# Substitutions in a minibinder against the PksL carrier domain

The target is the carrier domain of polyketide synthase PksL from Bacillus subtilis.

Target sequence: ITAEALCDELTAGLAEVLYMDQNEIDPDEAFIDIGMDSITGLEWIKAINKQYGTSLNVTKVYDYPTTRDFAVYLAHEL

Starting binder sequence: SYIEDIIKLLQAAQTALKNAKSNDEFVKTFESYEEKTLKAVDKHMGDTTLAKFRRWFFGEKFSLKQKDSVVEILQNIVDALRQ

Predicted complex (target, then binder):
Amino acid sequence: ITAEALCDELTAGLAEVLYMDQNEIDPDEAFIDIGMDSITGLEWIKAINKQYGTSLNVTKVYDYPTTRDFAVYLAHEL
Amino acid sequence: SYIEDIIKLLQAAQTALKNAKSNDEFVKTFESYEEKTLKAVDKHMGDTTLAKFRRWFFGEKFSLKQKDSVVEILQNIVDALRQ
């Protein structure tokens, strides 16, 4: 799966967790500025782990703090 | 080490938060361990992992409804500190 396609999938999942429309999420905006908190960050990471069979730690959102950065990282993990 | 001391505080927080029986008890317990943990983290702010969590998790407000998630986030922090 390409990082670009993964970014679209991650954006959709994040929109669902935050109760937003997918088009409201700028993939280059930091998660904290979008409105993510520790609880929604945990929910989002758990959904990613379930969907892709990974075991990511919620703290990865600080290492890769935008949806695009996270998608690039995750593409390498898959 | 200071990492082990912080892990012990976080694990104690997990146990105490799991045992909280009312929202007031949960909130007071979280605030107590938040204060202790932030003081320990402030002494070692050069640690990148601790700095990341200070900015996000410490300082947030949680309720008893969020107990399971809060305990799970604490475990994620413990796991990250052990790496």
């Amino acid at each position: 799966i390409t990082a670009e396609a993964l970014c679209d999938e991650l954006t959709a999942g994040l929109a669902e967790v935050l109760y937003m429309d997918q088009n409201e999420i700028d993939p280059d905006e930091a998660f904290i500025d979008i409105g993510m908190d520790s609880i929604t960050g945990l929910e989002w990471i758990k959904a990613i782990n379930k969907q892709y069979g990974t075991s990511l730690n919620v703290t990865k959102v600080y290492d890769y703090p935008t949806t695009r950065d996270f998608a690039v990282y995750l593409a390498h993990e898959l | 080490s200071y990492i082990e001391d912080i892990i012990k505080l976080l694990q104690a927080a997990q146990t105490a938060l799991k045992n909280a029986k009312s929202n007031d008890e949960f909130v007071k317990t979280f605030e107590s361990y938040e204060e202790k943990t932030l003081k320990a983290v402030d002494k070692h702010m050069g640690d990148t992992t601790l700095a990341k969590f200070r900015r996000w998790f410490f300082g947030e407000k949680f309720s008893l409804k969020q107990k399971d998630s809060v305990v799970e986030i604490l475990q994620n922090i413990v796991d990250a500190l052990r790496q």

All structures and binding effects described here are computed, and experiments could show something different.

## Helix 4 and its neighbors at the interface

The first candidate carries the binder substitution N76M, and predicted affinity rises slightly. In helix 4, N76 lies against target N57 and V58, hydrogen bonding to N57 through its own backbone and also to the backbone of V58. Methionine gives up the bond to V58 but reaches target L42. Binder W56 also shifts, leaving target M36 and D37 for V58, T59 and a hydrogen bond to S38. The added nonpolar contact may roughly repay the lost polar one. This candidate becomes the parent sequence, the best design so far and the basis for further substitutions.

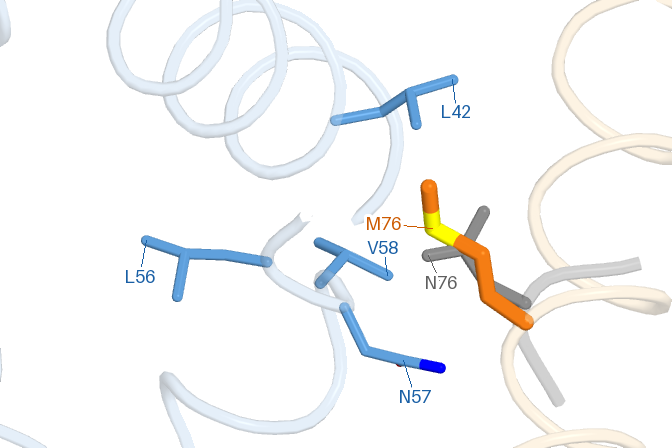
N76M beside target L42, L56, N57 and V58, with the old side chain in gray, the new one in orange and target residues in blue. Only one of the repeated predictions is pictured each time, with dashes for its possible hydrogen bonds; the text goes by what most predictions agree on, which may be fewer bonds.

K52L/M76W is predicted to impair binding severely and is discarded. In helix 3, K52 forms a salt bridge with target D63 in the parent sequence, whereas leucine only rests on target Y62. Tryptophan at 76 keeps the contacts of methionine and extends to target I45 and K46, while binder W56 loses its hold on S38 and V58. The missing charge pair, the bulky indole or both could be responsible.

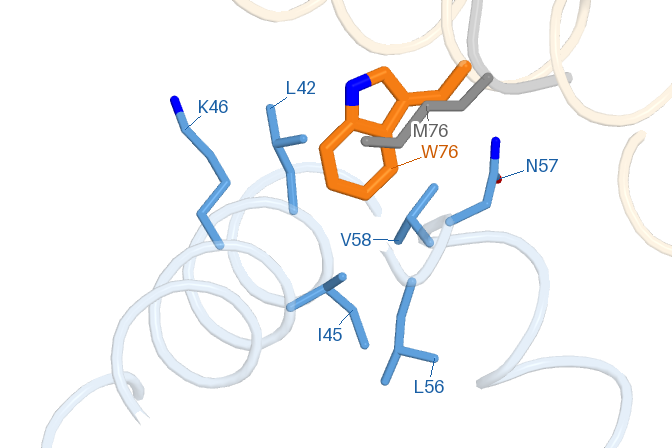
M76W with target L42, I45, K46, L56, N57 and V58.

With E60Q/M76Q, predicted affinity is essentially unchanged, so the parent sequence stays. In the loop after helix 3, Q60 preserves the hydrogen bonds of E60 to target S38 and removes a negative charge close to target D37. Q76 loses target L42 but restores the bond to the V58 backbone, which suggests that polar and nonpolar contacts can stand in for each other here.

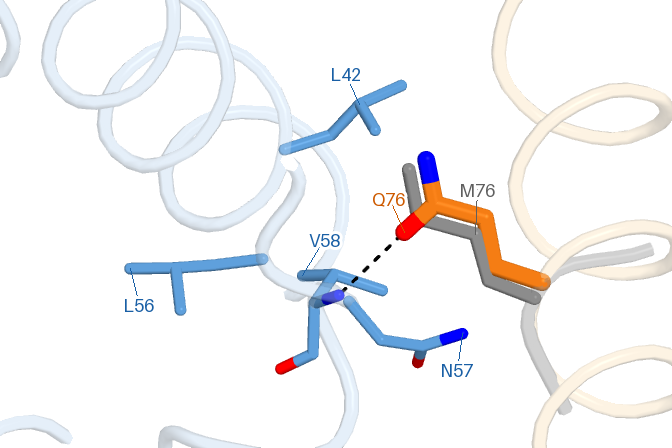
M76Q with target L42, L56, N57 and V58.

The F62L/I73L candidate scores far below the parent sequence and is dropped. Loop residue F62 lies against target I39, but leucine there finds no lasting partner. In helix 4, I73 sits against target S38 and L42, while L73 only grazes these and V58. Both substitutions preserve hydrophobicity, so the loss probably reflects side-chain shape and reach, although their separate effects are unknown.

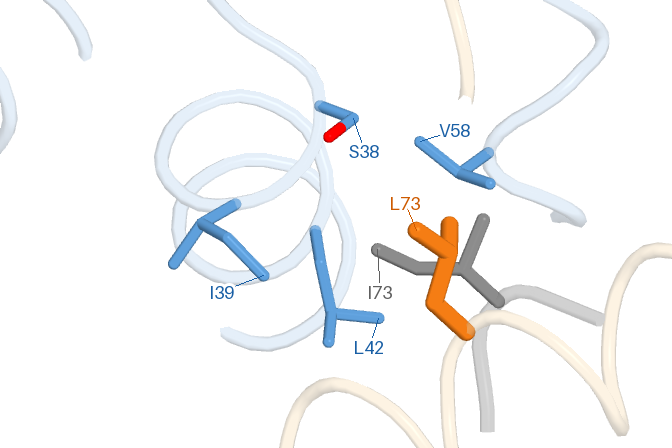
I73L with target S38, I39, L42 and V58.

T49S/M76H is computed to be slightly favorable. T49 in helix 3 has no stable contact with the target, whereas S49 meets target Y62 and D63 and hydrogen bonds to D63. H76 combines features of the earlier residues, touching target L42 as methionine does and bonding to the V58 backbone as asparagine does. Binder L50 gains target T59 and binder F53 gains V58 and V61, although the salt bridge from K52 to target D63 is lost. Either substitution could supply the small gain, and both enter the parent sequence.

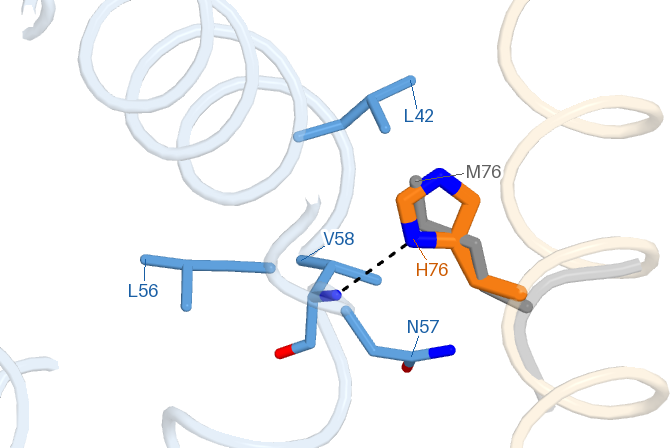
M76H with target L42, L56, N57 and V58.

## Positions outside the contact surface

Predicted affinity rises with D5E/R54I, and both substitutions are carried forward. Neither position 5 in helix 1 nor position 54 in helix 3 makes a persistent contact with the target, before or after the change. The only new contact is between binder A80 and target T59. An indirect effect on how the helices sit is possible, but the contacts do not establish a cause.

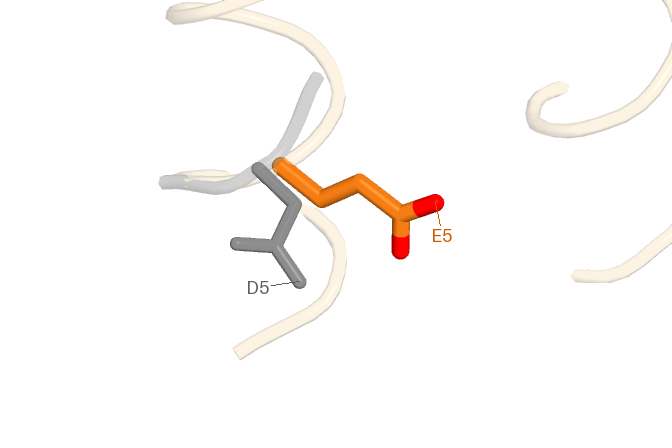
D5E, with no target residue close enough to be drawn.

## Helix 3, the following loop and the adjoining face of helix 4

E60Q alone scores level with the parent sequence and is not kept. Glutamine again holds the hydrogen bonds to target S38, including the one to its backbone, and removes the like charge beside target D37. Binder Q66 and S69 lose contact with target I39. Any repulsion between E60 and D37 appears to be minor, or its relief is offset by these losses.

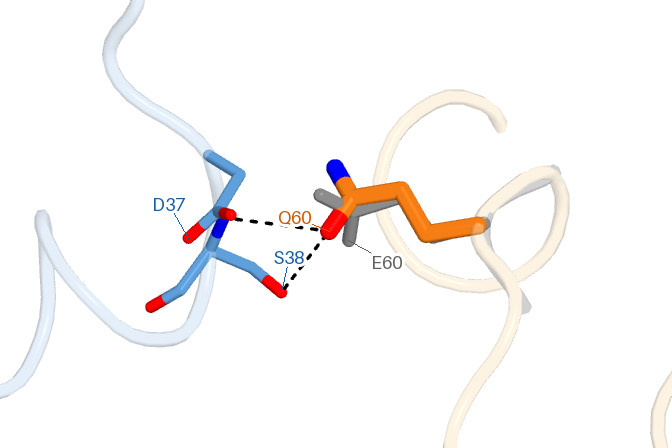
E60Q with target D37 and S38.

The pair S22D/E60Q is computed to be neutral, leaving the parent sequence in place. Loop position 22 does not engage the target as either serine or aspartate, and Q60 bonds to target S38 as before. Binder W56 loses target I32, and Q66 and S69 again lose target I39, at no evident net cost.

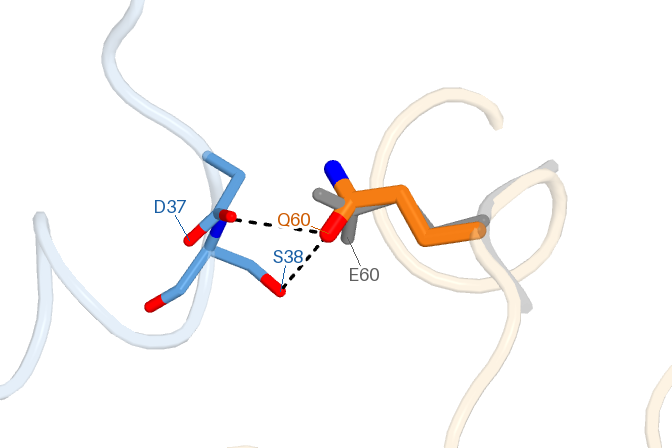
E60Q in the S22D/E60Q candidate, with target D37 and S38.

K52W/F53Y leaves predicted affinity about where it was and is not adopted. W52 rests on target Y62 just as lysine does, and Y53 covers the same target residues as phenylalanine: V58, T59, V61 and Y62. Binder Q66, S69 and I73 lose contact with target I39. This face of helix 3 seems to accommodate larger aromatic groups, but they find no new partners.

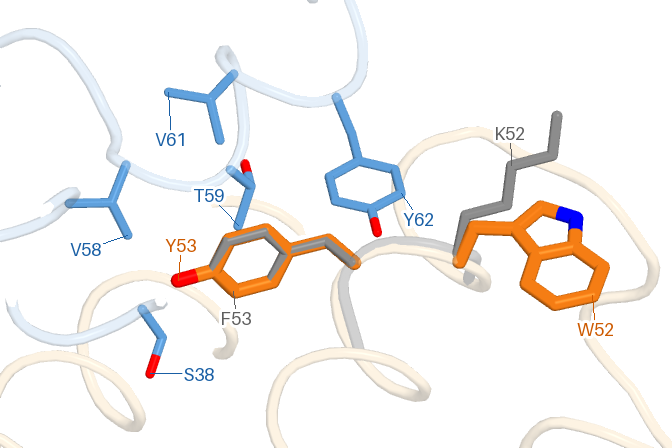
K52W and F53Y with target S38, V58, T59, V61 and Y62.

For E60T/Q66I, the prediction is no appreciable change in binding, and the parent sequence is retained. The shorter threonine loses the hydrogen bonds to target S38 along with the charge near target D37. In the same loop, I66 touches target I39 as glutamine does. The bonds to S38 therefore look dispensable, and a more hydrophobic neighbor for I39 brings no visible benefit in this pairing.

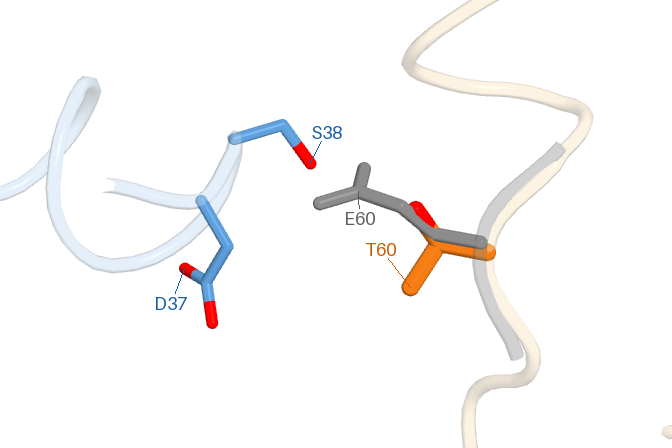
E60T with target D37 and S38.

H44N/Q66D scores about the same as the parent sequence and is set aside. Position 44 in helix 2 has no regular target partner with either residue, and D66 maintains the contact with target I39. Since amide, aliphatic and acidic side chains all make this contact, position 66 appears to have little chemical preference.

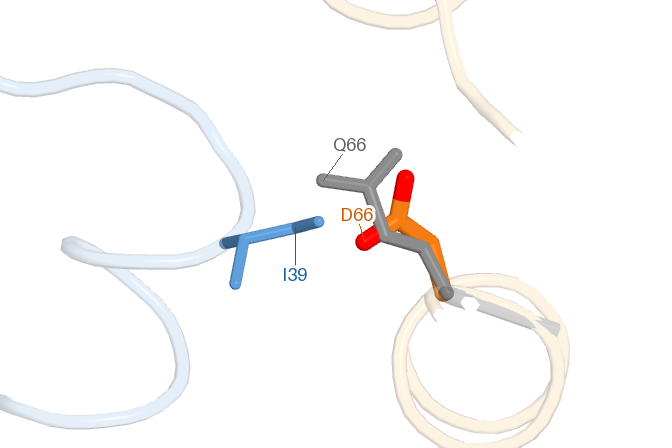
Q66D with target I39.

Predicted affinity falls sharply with W56S/H76T, which is rejected. W56 in helix 3 spans target I32, M36, D37, S38 and Y62, and serine replaces this broad coverage with a hydrogen bond to Y62. T76 keeps the backbone hydrogen bond to target N57 but loses the packing against L42, N57 and V58 and the bond to the V58 backbone. Binder F53 also loses target V61, and A80 loses target T59. Shrinking both side chains probably leaves too much of the site uncovered, though the cost cannot be divided between them.

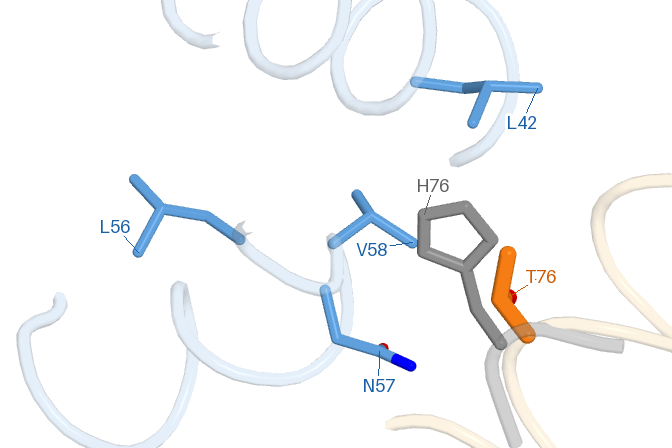
H76T with target L42, L56, N57 and V58.

W56T/F57Y is predicted neither to improve nor to impair binding, and the parent sequence stands. Of the target residues under the tryptophan, T56 retains only Y62, which it both touches and hydrogen bonds to. Its helix 3 neighbor at 57 only brushes target S38, whether phenylalanine or tyrosine. Binder E60 no longer lies close to target D37. The new bond and reduced repulsion may compensate in part, but the contacts do not fully explain why losing the indole is tolerated here.

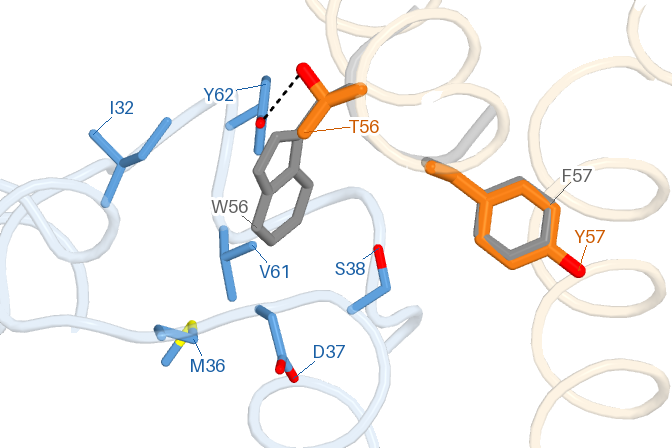
W56T and F57Y with target I32, M36, D37, S38, V61 and Y62.

Predicted affinity holds steady with E34K/S69D, and neither substitution is kept. Position 34 in helix 2 makes no sustained target contact with either charge. In helix 4, D69 keeps the contact of serine with target I39 and adds L42, while binder Q66 loses I39. These small exchanges seem to matter little.

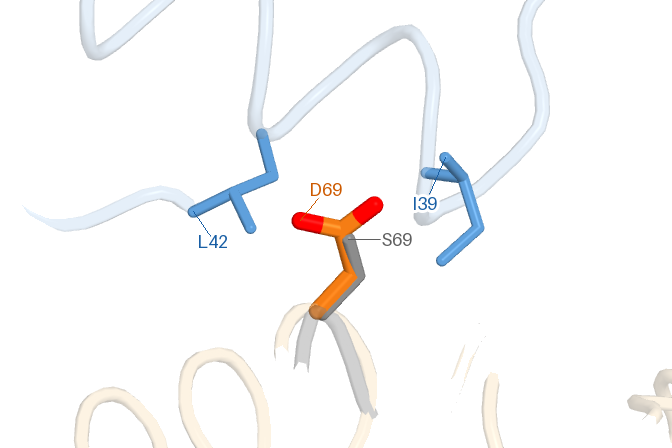
S69D with target I39 and L42.

K36L/W56L is computed to be unfavorable and is not carried forward. Binder position 36 in helix 2 does not engage the target in either form. L56 touches only target Y62, giving up I32, M36, D37 and S38, and binder Q66 and S69 lose target I39. Position 56 is the likelier cause: leucine covers less than tryptophan and cannot form the hydrogen bond that threonine offers. A contribution from K36L is not excluded.

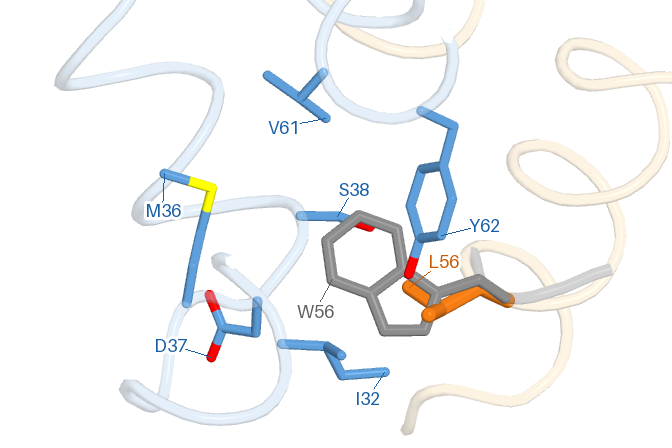
W56L with target I32, M36, D37, S38, V61 and Y62.

The single substitution E60V scores on a par with the parent sequence, which is retained. Valine has no consistent target contact, so both the hydrogen bonds to target S38 and the charge beside D37 disappear, and binder Q66 and S69 lose target I39. Together with the glutamine and threonine variants, this suggests that position 60 contributes little on balance.

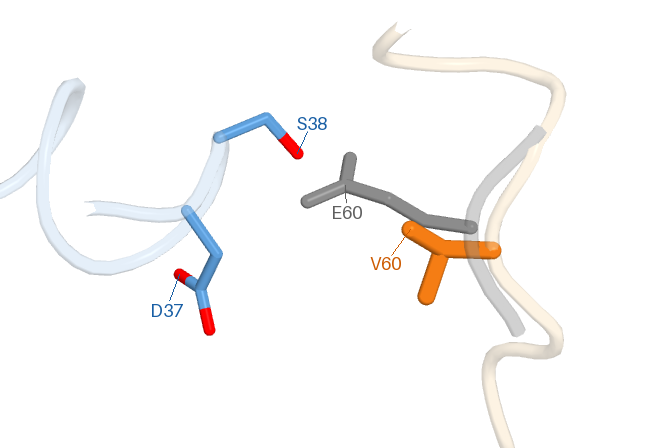
E60V with target D37 and S38.

## The interface as a whole

The best design is D5E/T49S/R54I/N76H relative to the start. Its predicted affinity is far above that of the starting binder, and its interface is modelled with confidence.

Final binder sequence: SYIEEIIKLLQAAQTALKNAKSNDEFVKTFESYEEKTLKAVDKHMGDTSLAKFIRWFFGEKFSLKQKDSVVEILQHIVDALRQ

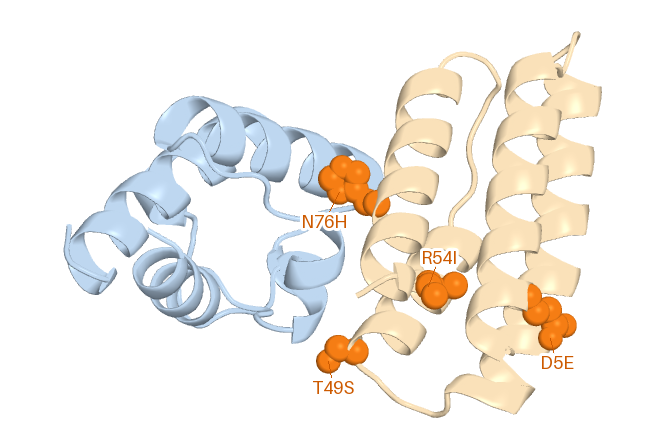
The final complex, with the target in pale blue, the binder in pale orange and side chains that differ from the start as orange spheres.

The predictions favor a binder that covers the target's exposed nonpolar side chains with helices 3 and 4 and places hydrogen bonds alongside them. On helix 3, this means an aromatic residue at 53 over target V58, T59, V61 and Y62, and tryptophan at 56 reaching from I32 and M36 to Y62. A small hydroxyl side chain at 49 bonds to target D63, while binder L50 and A80 meet target T59. On helix 4, a medium-sized residue suits position 76, where histidine both reaches target L42 and bonds to the V58 backbone. Binder F62 and I73 are best kept for their fit around target I39 and L42. Binder E72 forms a salt bridge with target K46, though its importance is untested. Away from the contact surface, E5 and I54 are favored as a pair.

The changes to avoid, each computed only as a pair, are leucines at 62 and 73, tryptophan at 76 with leucine at 52, small residues at both 56 and 76, and leucines at binder 36 and 56. Only W56T/F57Y replaces the tryptophan without a predicted cost. Binder positions 60, 66 and 69 accept varied side chains, and none of the candidates that alter them is predicted to improve binding.